User: The target is a BON domain-containing protein from a Chloroflexota bacterium: MTMTNETVYVPTDEDILESLHTLVRSHDQVRLSRSYFTYTVVSGVVKLVGNVKTPIVRRAFKDGVLQLAGVSAVDDTELYDDETILWAVGKVLPFGIRARLNHGAVALSGALPAGASAEEIVANVGEIPGVRLVTFN
The starting binder is this nanobody: QVQLVESGGGLVQPGGRLRLSCAASGFTFSDGSYQWYRQSPGTERELVAAIYRLGGDTDYGDSVKGRFTISRDNAKTTVYLEMNSLKPEDTATYYCSAFVDGEFYWGRGTQVTVSS

The predicted pose of the binder on its target:
């Protein structure tokens, strides 16, 4: 096998970042969440951090990133979506309290049941991974 | 105006089967994602199953994987929970919920009792 001094084209982390910017710009549903997530690239591994709206968008984002030249892995363990966050909210939300979710911002409303503490509910919801903000009223 | 009404609960022997239904009204059914939760007295509420709005993707709690199936029928505006190989540990009140246009709504629950 003969190798010249020509660089075998292997995308750098900066090349991968440029491809990521293009991917995000070209995917409408991912782009709509752009201000709620970030990404970094280290040695071909892409880390996605933040919030998108749905699990389908989250999977499409991960899958699209995995297809980019030079990407060896995607770490999406800190990428969240509102529907998955909702599952955890449902575990701690007292009956009669409603929740509205938008990119990890959780707005709670409704009448507190007897013996319930608004502060405790807000704290419990605020500890859920992917929740960025909790308000009541 | 949003209503979720569960039915199909009852008493069943271990190893038995039940099908829960959740009739939904007051919103466009196909816009919602749906969940089943359960709770026994003195225990924490747990997620049993979820079905997403798009694609029909599902997810399940670890204790019910392989035994329970969530589904929906858009024409009947109804969510189902098929429960197979029931165990005494499945005894609980089962609640349907919906997530529609960013808002979460509860049903009122139906009792399932698994006893020999």
């Amino acid at each position: 096998m003969t190798m010249t001094n020509e660089t075998v084209y292997v995308p750098t982390d900066e090349d991968i970042l440029e491809s990521l910017h293009t991917l995000v710009r070209s995917h409408d549903q991912v782009r709509l969440s752009r201000s709620y997530f970030t990404y970094t690239v280290v040695s071909g591994v892409v880390k996605l951090v933040g919030n998108v709206k749905t699990p389908i968008v989250r999977r499409a984002f991960k899958d699209g990133v995995l297809q980019l030249a030079g990407v060896s892995a995607v770490d999406d363990t800190e990428l969240y979506d509102d529907e998955t966050i909702l599952w955890a909210v449902g575990k701690v939300l007292p009956f009669g309290i409603r929740a509205r979710l938008n990119h990890g911002a959780v707005a709670l409303s409704g009448a507190l049941p007897a013996g319930a503490s608004a502060e405790e509910i807000v704290a419990n919801v605020g500890e859920i991974p992917g929740v960025r903000l909790v308000t009541f009223n | 105006q949003v209503q979720l009404v569960e039915s199909g609960g009852g008493l069943v022997q271990p190893g038995g089967r039940l099908r829960l239904s959740c009739a939904a009204s007051g919103f466009t059914f196909s816009d919602g994602s749906y969940q089943w939760y359960r709770q026994s007295p003195g225990t924490e509420r747990e997620l049993v199953a979820a079905i997403y709005r798009l694609g029909g993707d599902t997810d399940y709690g670890d204790s019910v994987k392989g035994r329970f199936t969530i589904s929906r029928d858009n024409a009947k505006t109804t969510v189902y929970l098929e429960m197979n190989s029931l165990k005494p540990e499945d005894t609980a009140t089962y609640y349907c919920s919906a997530f529609v246009d960013g808002e979460f709504y509860w049903g009122r629950g139906t009792q399932v009792t698994v006893s020999s």
Where do they meet?

Model: The site spans a target helix carrying E83, L86, W87 and G90, the following loop, and a strand from R98 to L101. Binder framework and CDR residues surround target W87, while CDR3 pairs with the strand through backbone hydrogen bonds. Numbering is sequential along each chain, not an antibody scheme. All structures and binding effects here are computed predictions, not measurements.

User: Each trial is compared with the best design so far, the reference. What does G55D do?

Model: G55D is predicted to weaken binding greatly. This CDR2 glycine only grazes target I56, and with aspartate the binder cannot be placed reliably. The loop may need glycine's flexibility or small size, but the contacts do not settle this.

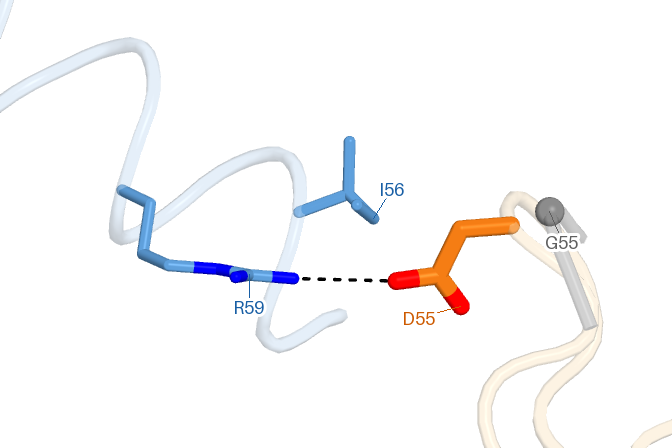
G55D beside target I56 and R59, with the old residue gray, the new one orange and target residues blue. Throughout, dashed lines are the polar contacts of just the one model drawn; the text follows the consensus of the predictions, so the two can differ.

User: And Y105H, in CDR3?

Model: Y105H leaves predicted binding about the same, so the reference stands. The tyrosine has no consistent partner on the target, and histidine only brushes target R98.

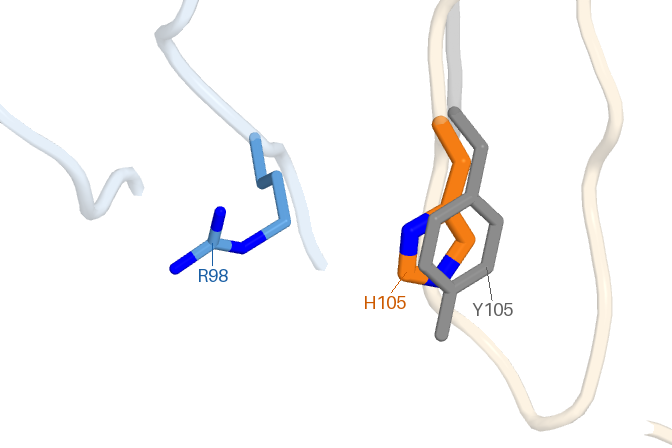
Y105H with target R98.

User: What about D59Y, in CDR2?

Model: The modelled interaction gets stronger, and D59Y enters the reference. Both residues lie against target W87, but an aromatic ring probably suits the indole better than a carboxylate does. Binder S33 also gains a hydrogen bond to target E83, and binder F99 reaches target D82.

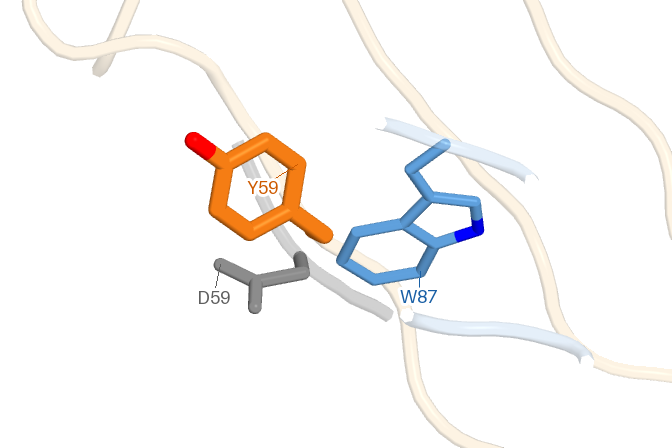
D59Y with target W87.

User: How does G102F, in CDR3, fare?

Model: Its predicted effect is negative, so glycine stays. Phenylalanine keeps the backbone hydrogen bond to target L101 and adds contact with target K53. Binder Q35 comes against target W87, but binder F99 loses target D82, which suggests that the two phenylalanines compete for space.

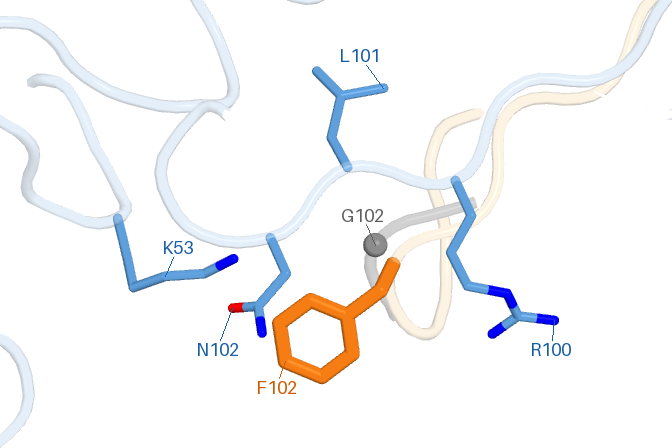
G102F with target K53, R100, L101 and N102.

User: What happens with F104D, further along that loop?

Model: F104D is expected to reduce affinity sharply and is dropped. The phenylalanine rests on target L86, G90, L93 and A99, with a backbone hydrogen bond to A99. Aspartate yields no dependable bound arrangement, plausibly because it puts a charge on a nonpolar patch.

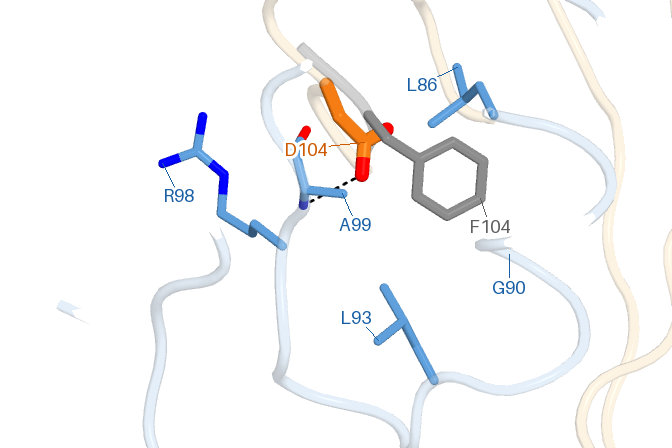
F104D with target L86, G90, L93, R98 and A99.

User: And F104I?

Model: F104I is predicted to weaken binding greatly, so phenylalanine remains. Isoleucine preserves the backbone bond to target A99, but of the ring's packing partners it keeps only L86. Binder F99 also loses target L101. Hydrophobicity alone seems insufficient without the ring's breadth.

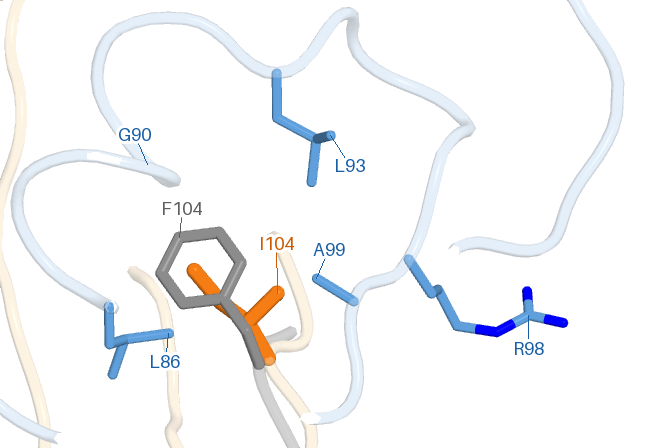
F104I with target L86, G90, L93, R98 and A99.

User: What does S33T do in CDR1?

Model: The modelled interaction gets weaker, and serine is retained. Serine hydrogen-bonds to target E83, whereas threonine hardly reaches it, perhaps because the extra methyl turns the hydroxyl away. Binder Q35 gains contact with target W87, while binder F99 loses target D82.

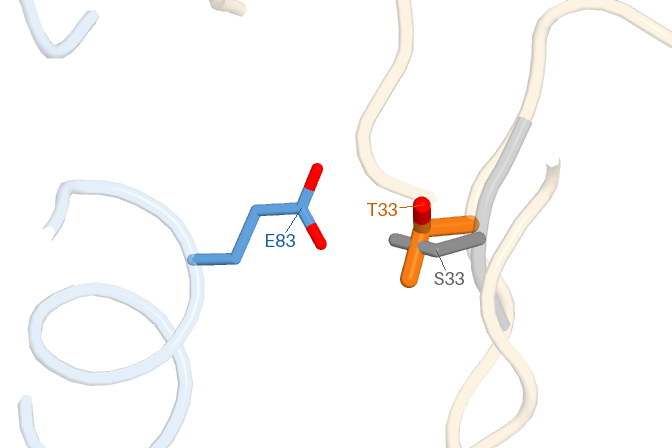
S33T with target E83.

User: How about F99I, in CDR3?

Model: F99I is expected to enhance affinity and is carried forward. Phenylalanine contacts target D82, E83, L86 and L101, while isoleucine keeps just E83 and L86. Binder Q35 settles against target W87, and binder F104 loses its packing with target A99. The contacts do not readily explain the gain, though a smaller nonpolar residue may let its neighbours seat better.

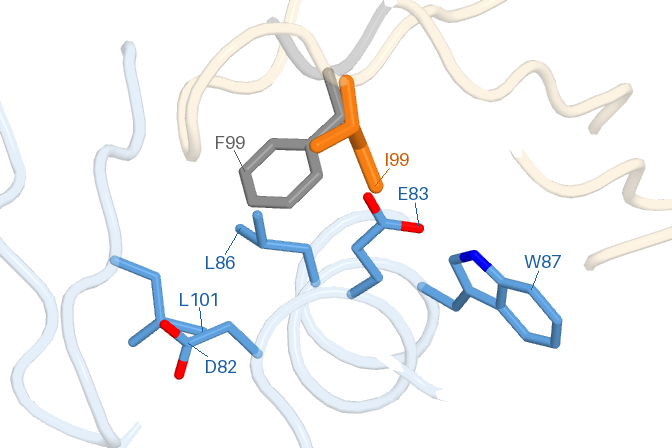
F99I with target D82, E83, L86, W87 and L101.

User: With D59Y and F99I in place, what does the CDR3 substitution E103M do?

Model: Predicted binding is essentially unchanged, and the reference stays. Glutamate forms salt bridges with target R98 and R100 and lies along R100. Methionine gives up the bridges but still leans on R100.

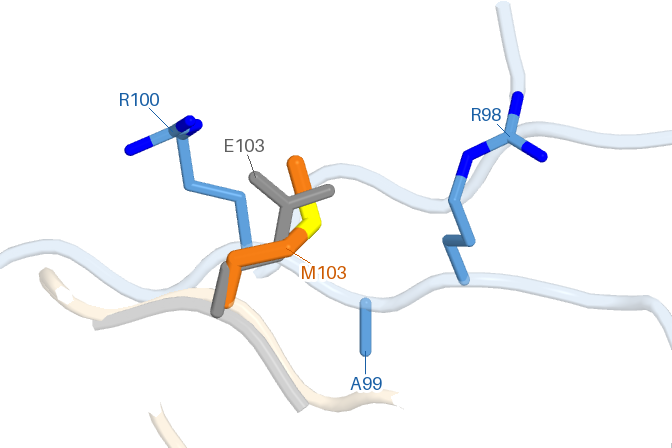
E103M with target R98, A99 and R100.

User: And E103R, which reverses the charge?

Model: The predicted effect of E103R is neutral, so it is not adopted. The salt bridges give way to a positive charge near target R100, yet the side chains still lie together. Solvent exposure may soften the repulsion.

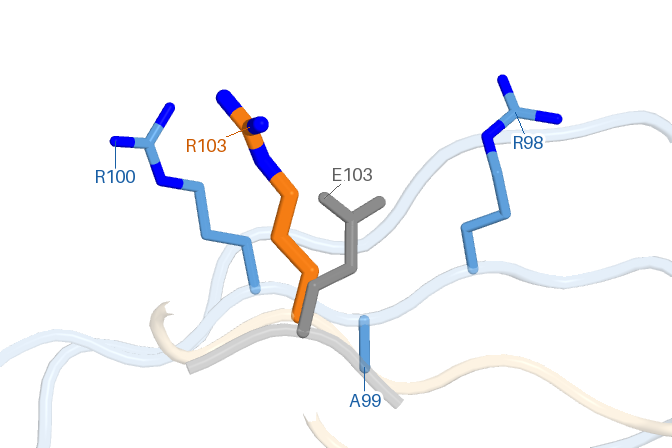
E103R with target R98, A99 and R100.

User: What about E103Q?

Model: The modelled interaction holds about level, and glutamate stays. Glutamine replaces the salt bridges with a hydrogen bond to target R100 and remains alongside it. Every residue tried here shares that packing, which suggests that charge matters little.

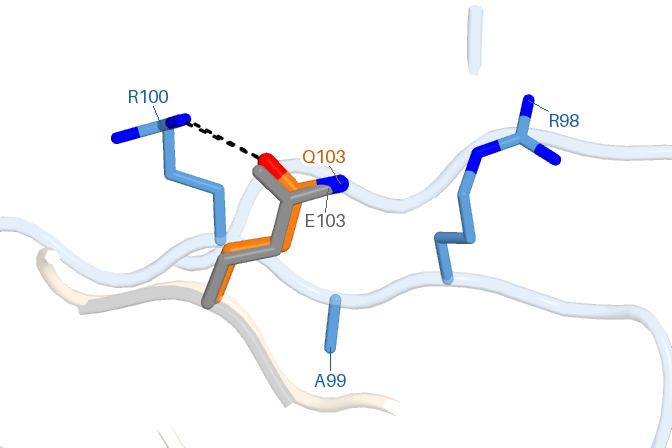
E103Q with target R98, A99 and R100.

User: How does Q35N, in CDR1, turn out?

Model: Q35N is predicted to weaken binding and is set aside. Glutamine rests against target W87, while the shorter asparagine hydrogen-bonds to it instead. Binder Y52 also gains contact with target E83. Covering the indole appears to be worth more here than bonding to it.

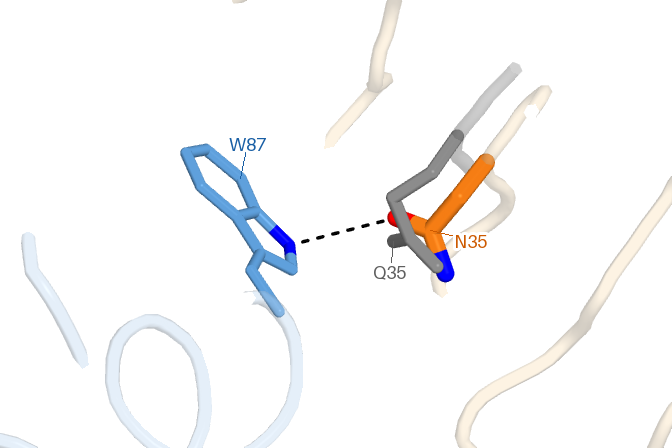
Q35N with target W87.

User: What does I99H do?

Model: The predicted effect is strongly negative, so isoleucine stays. Histidine keeps the contacts with target E83 and L86 and adds a hydrogen bond to E83, which binder Y52 now touches too. Nothing in these contacts explains the drop, but burying a polar ring against target L86 may be costly.

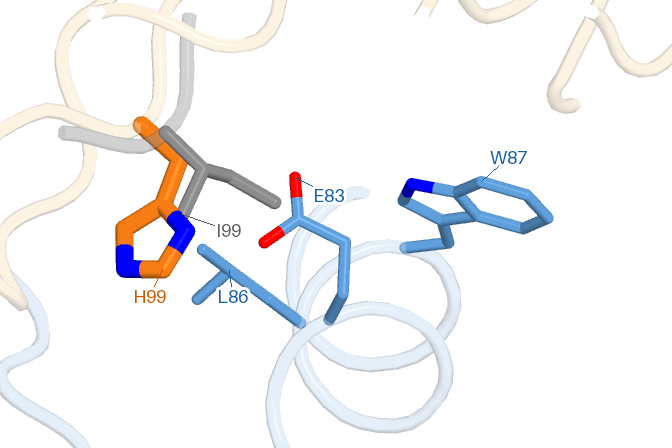
I99H with target E83, L86 and W87.

User: What does Y105H do on the current reference?

Model: Here Y105H is predicted to strengthen binding, and it is kept. Tyrosine now lies against target R98, which histidine only skims. Binder E103 trades its salt bridge with R98 for packing, and binder Y52 gains target E83. The cause is unclear, but the earlier neutral trial lacked D59Y and F99I, so the background seems to matter.

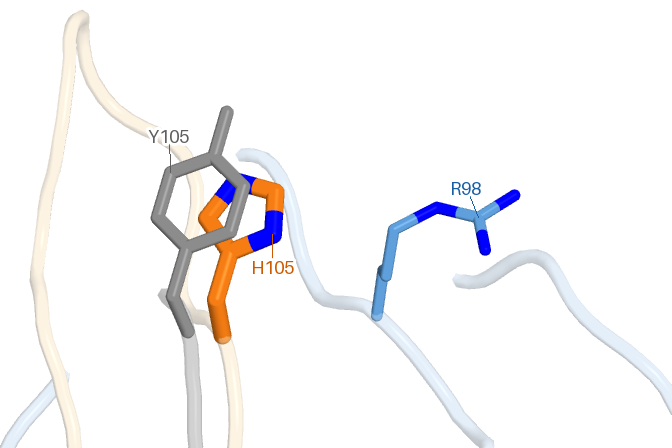
Y105H with target R98.

User: And F104A?

Model: The modelled interaction gets far weaker, and F104A is discarded. In the reference, the ring covers target G90 and L93 while the backbone bonds to target A99. With alanine, the binder's placement becomes uncertain, presumably because a methyl group cannot fill the ring's space.

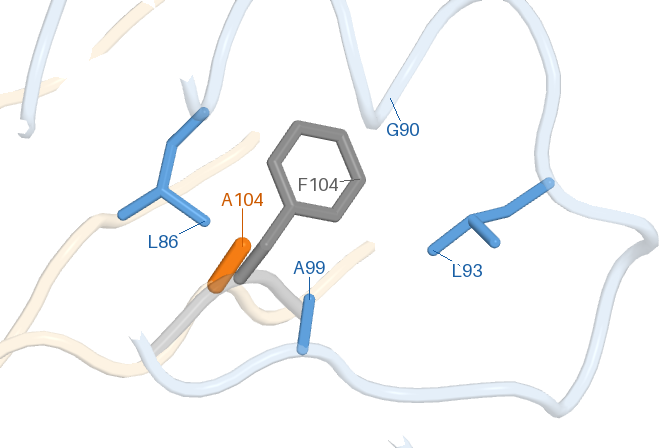
F104A with target L86, G90, L93 and A99.

User: What does G102F do on the current reference?

Model: G102F is now expected to enhance affinity and joins the reference. Glycine's backbone bond to target L101 persists, and the ring reaches target T54 and D82 as well as K53. Replacing binder F99, which used to touch D82, may have made room, although Y105H has also been added since the earlier trial.

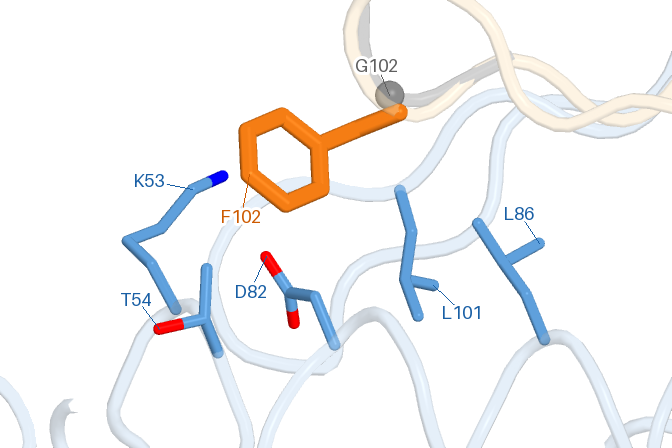
G102F with target K53, T54, D82, L86 and L101.

User: Which design is best overall?

Model: The one combining D59Y, F99I, G102F and Y105H, which is predicted to bind far more strongly than the start, with a confidently modelled interface. Its sequence is: QVQLVESGGGLVQPGGRLRLSCAASGFTFSDGSYQWYRQSPGTERELVAAIYRLGGDTYYGDSVKGRFTISRDNAKTTVYLEMNSLKPEDTATYYCSAIVDFEFHWGRGTQVTVSS

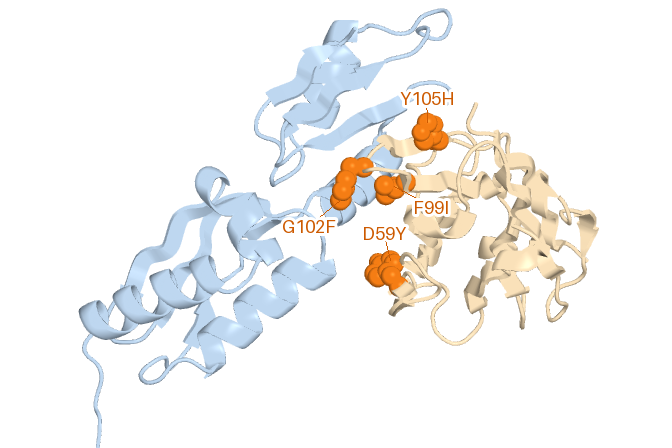
The final complex, with the target pale blue, the binder pale orange and the side chains that differ from the start as orange spheres.

User: What does this target want from a binder?

Model: The predictions favor enclosing target W87 with an aromatic at binder position 59 and glutamine at 35, alongside binder L47 and A50. They favor phenylalanine at binder 104 over target L86, G90 and L93, and serine at binder 33 for a hydrogen bond to target E83. Binder R53 pairs with E83 too, and framework Y37, R45 and W106 bond to the target backbone, though no trial tests these.

In CDR3, they favor backbone pairing with target A99 and L101, and a compact nonpolar residue at binder 99. Phenylalanine at 102 and histidine at 105 help only in the backgrounds that include I99, while 103 accepts varied long side chains. The binder changes they disfavor are aspartate at 55, threonine at 33, asparagine at 35, histidine at 99, phenylalanines at both 99 and 102, and loss of the ring at 104.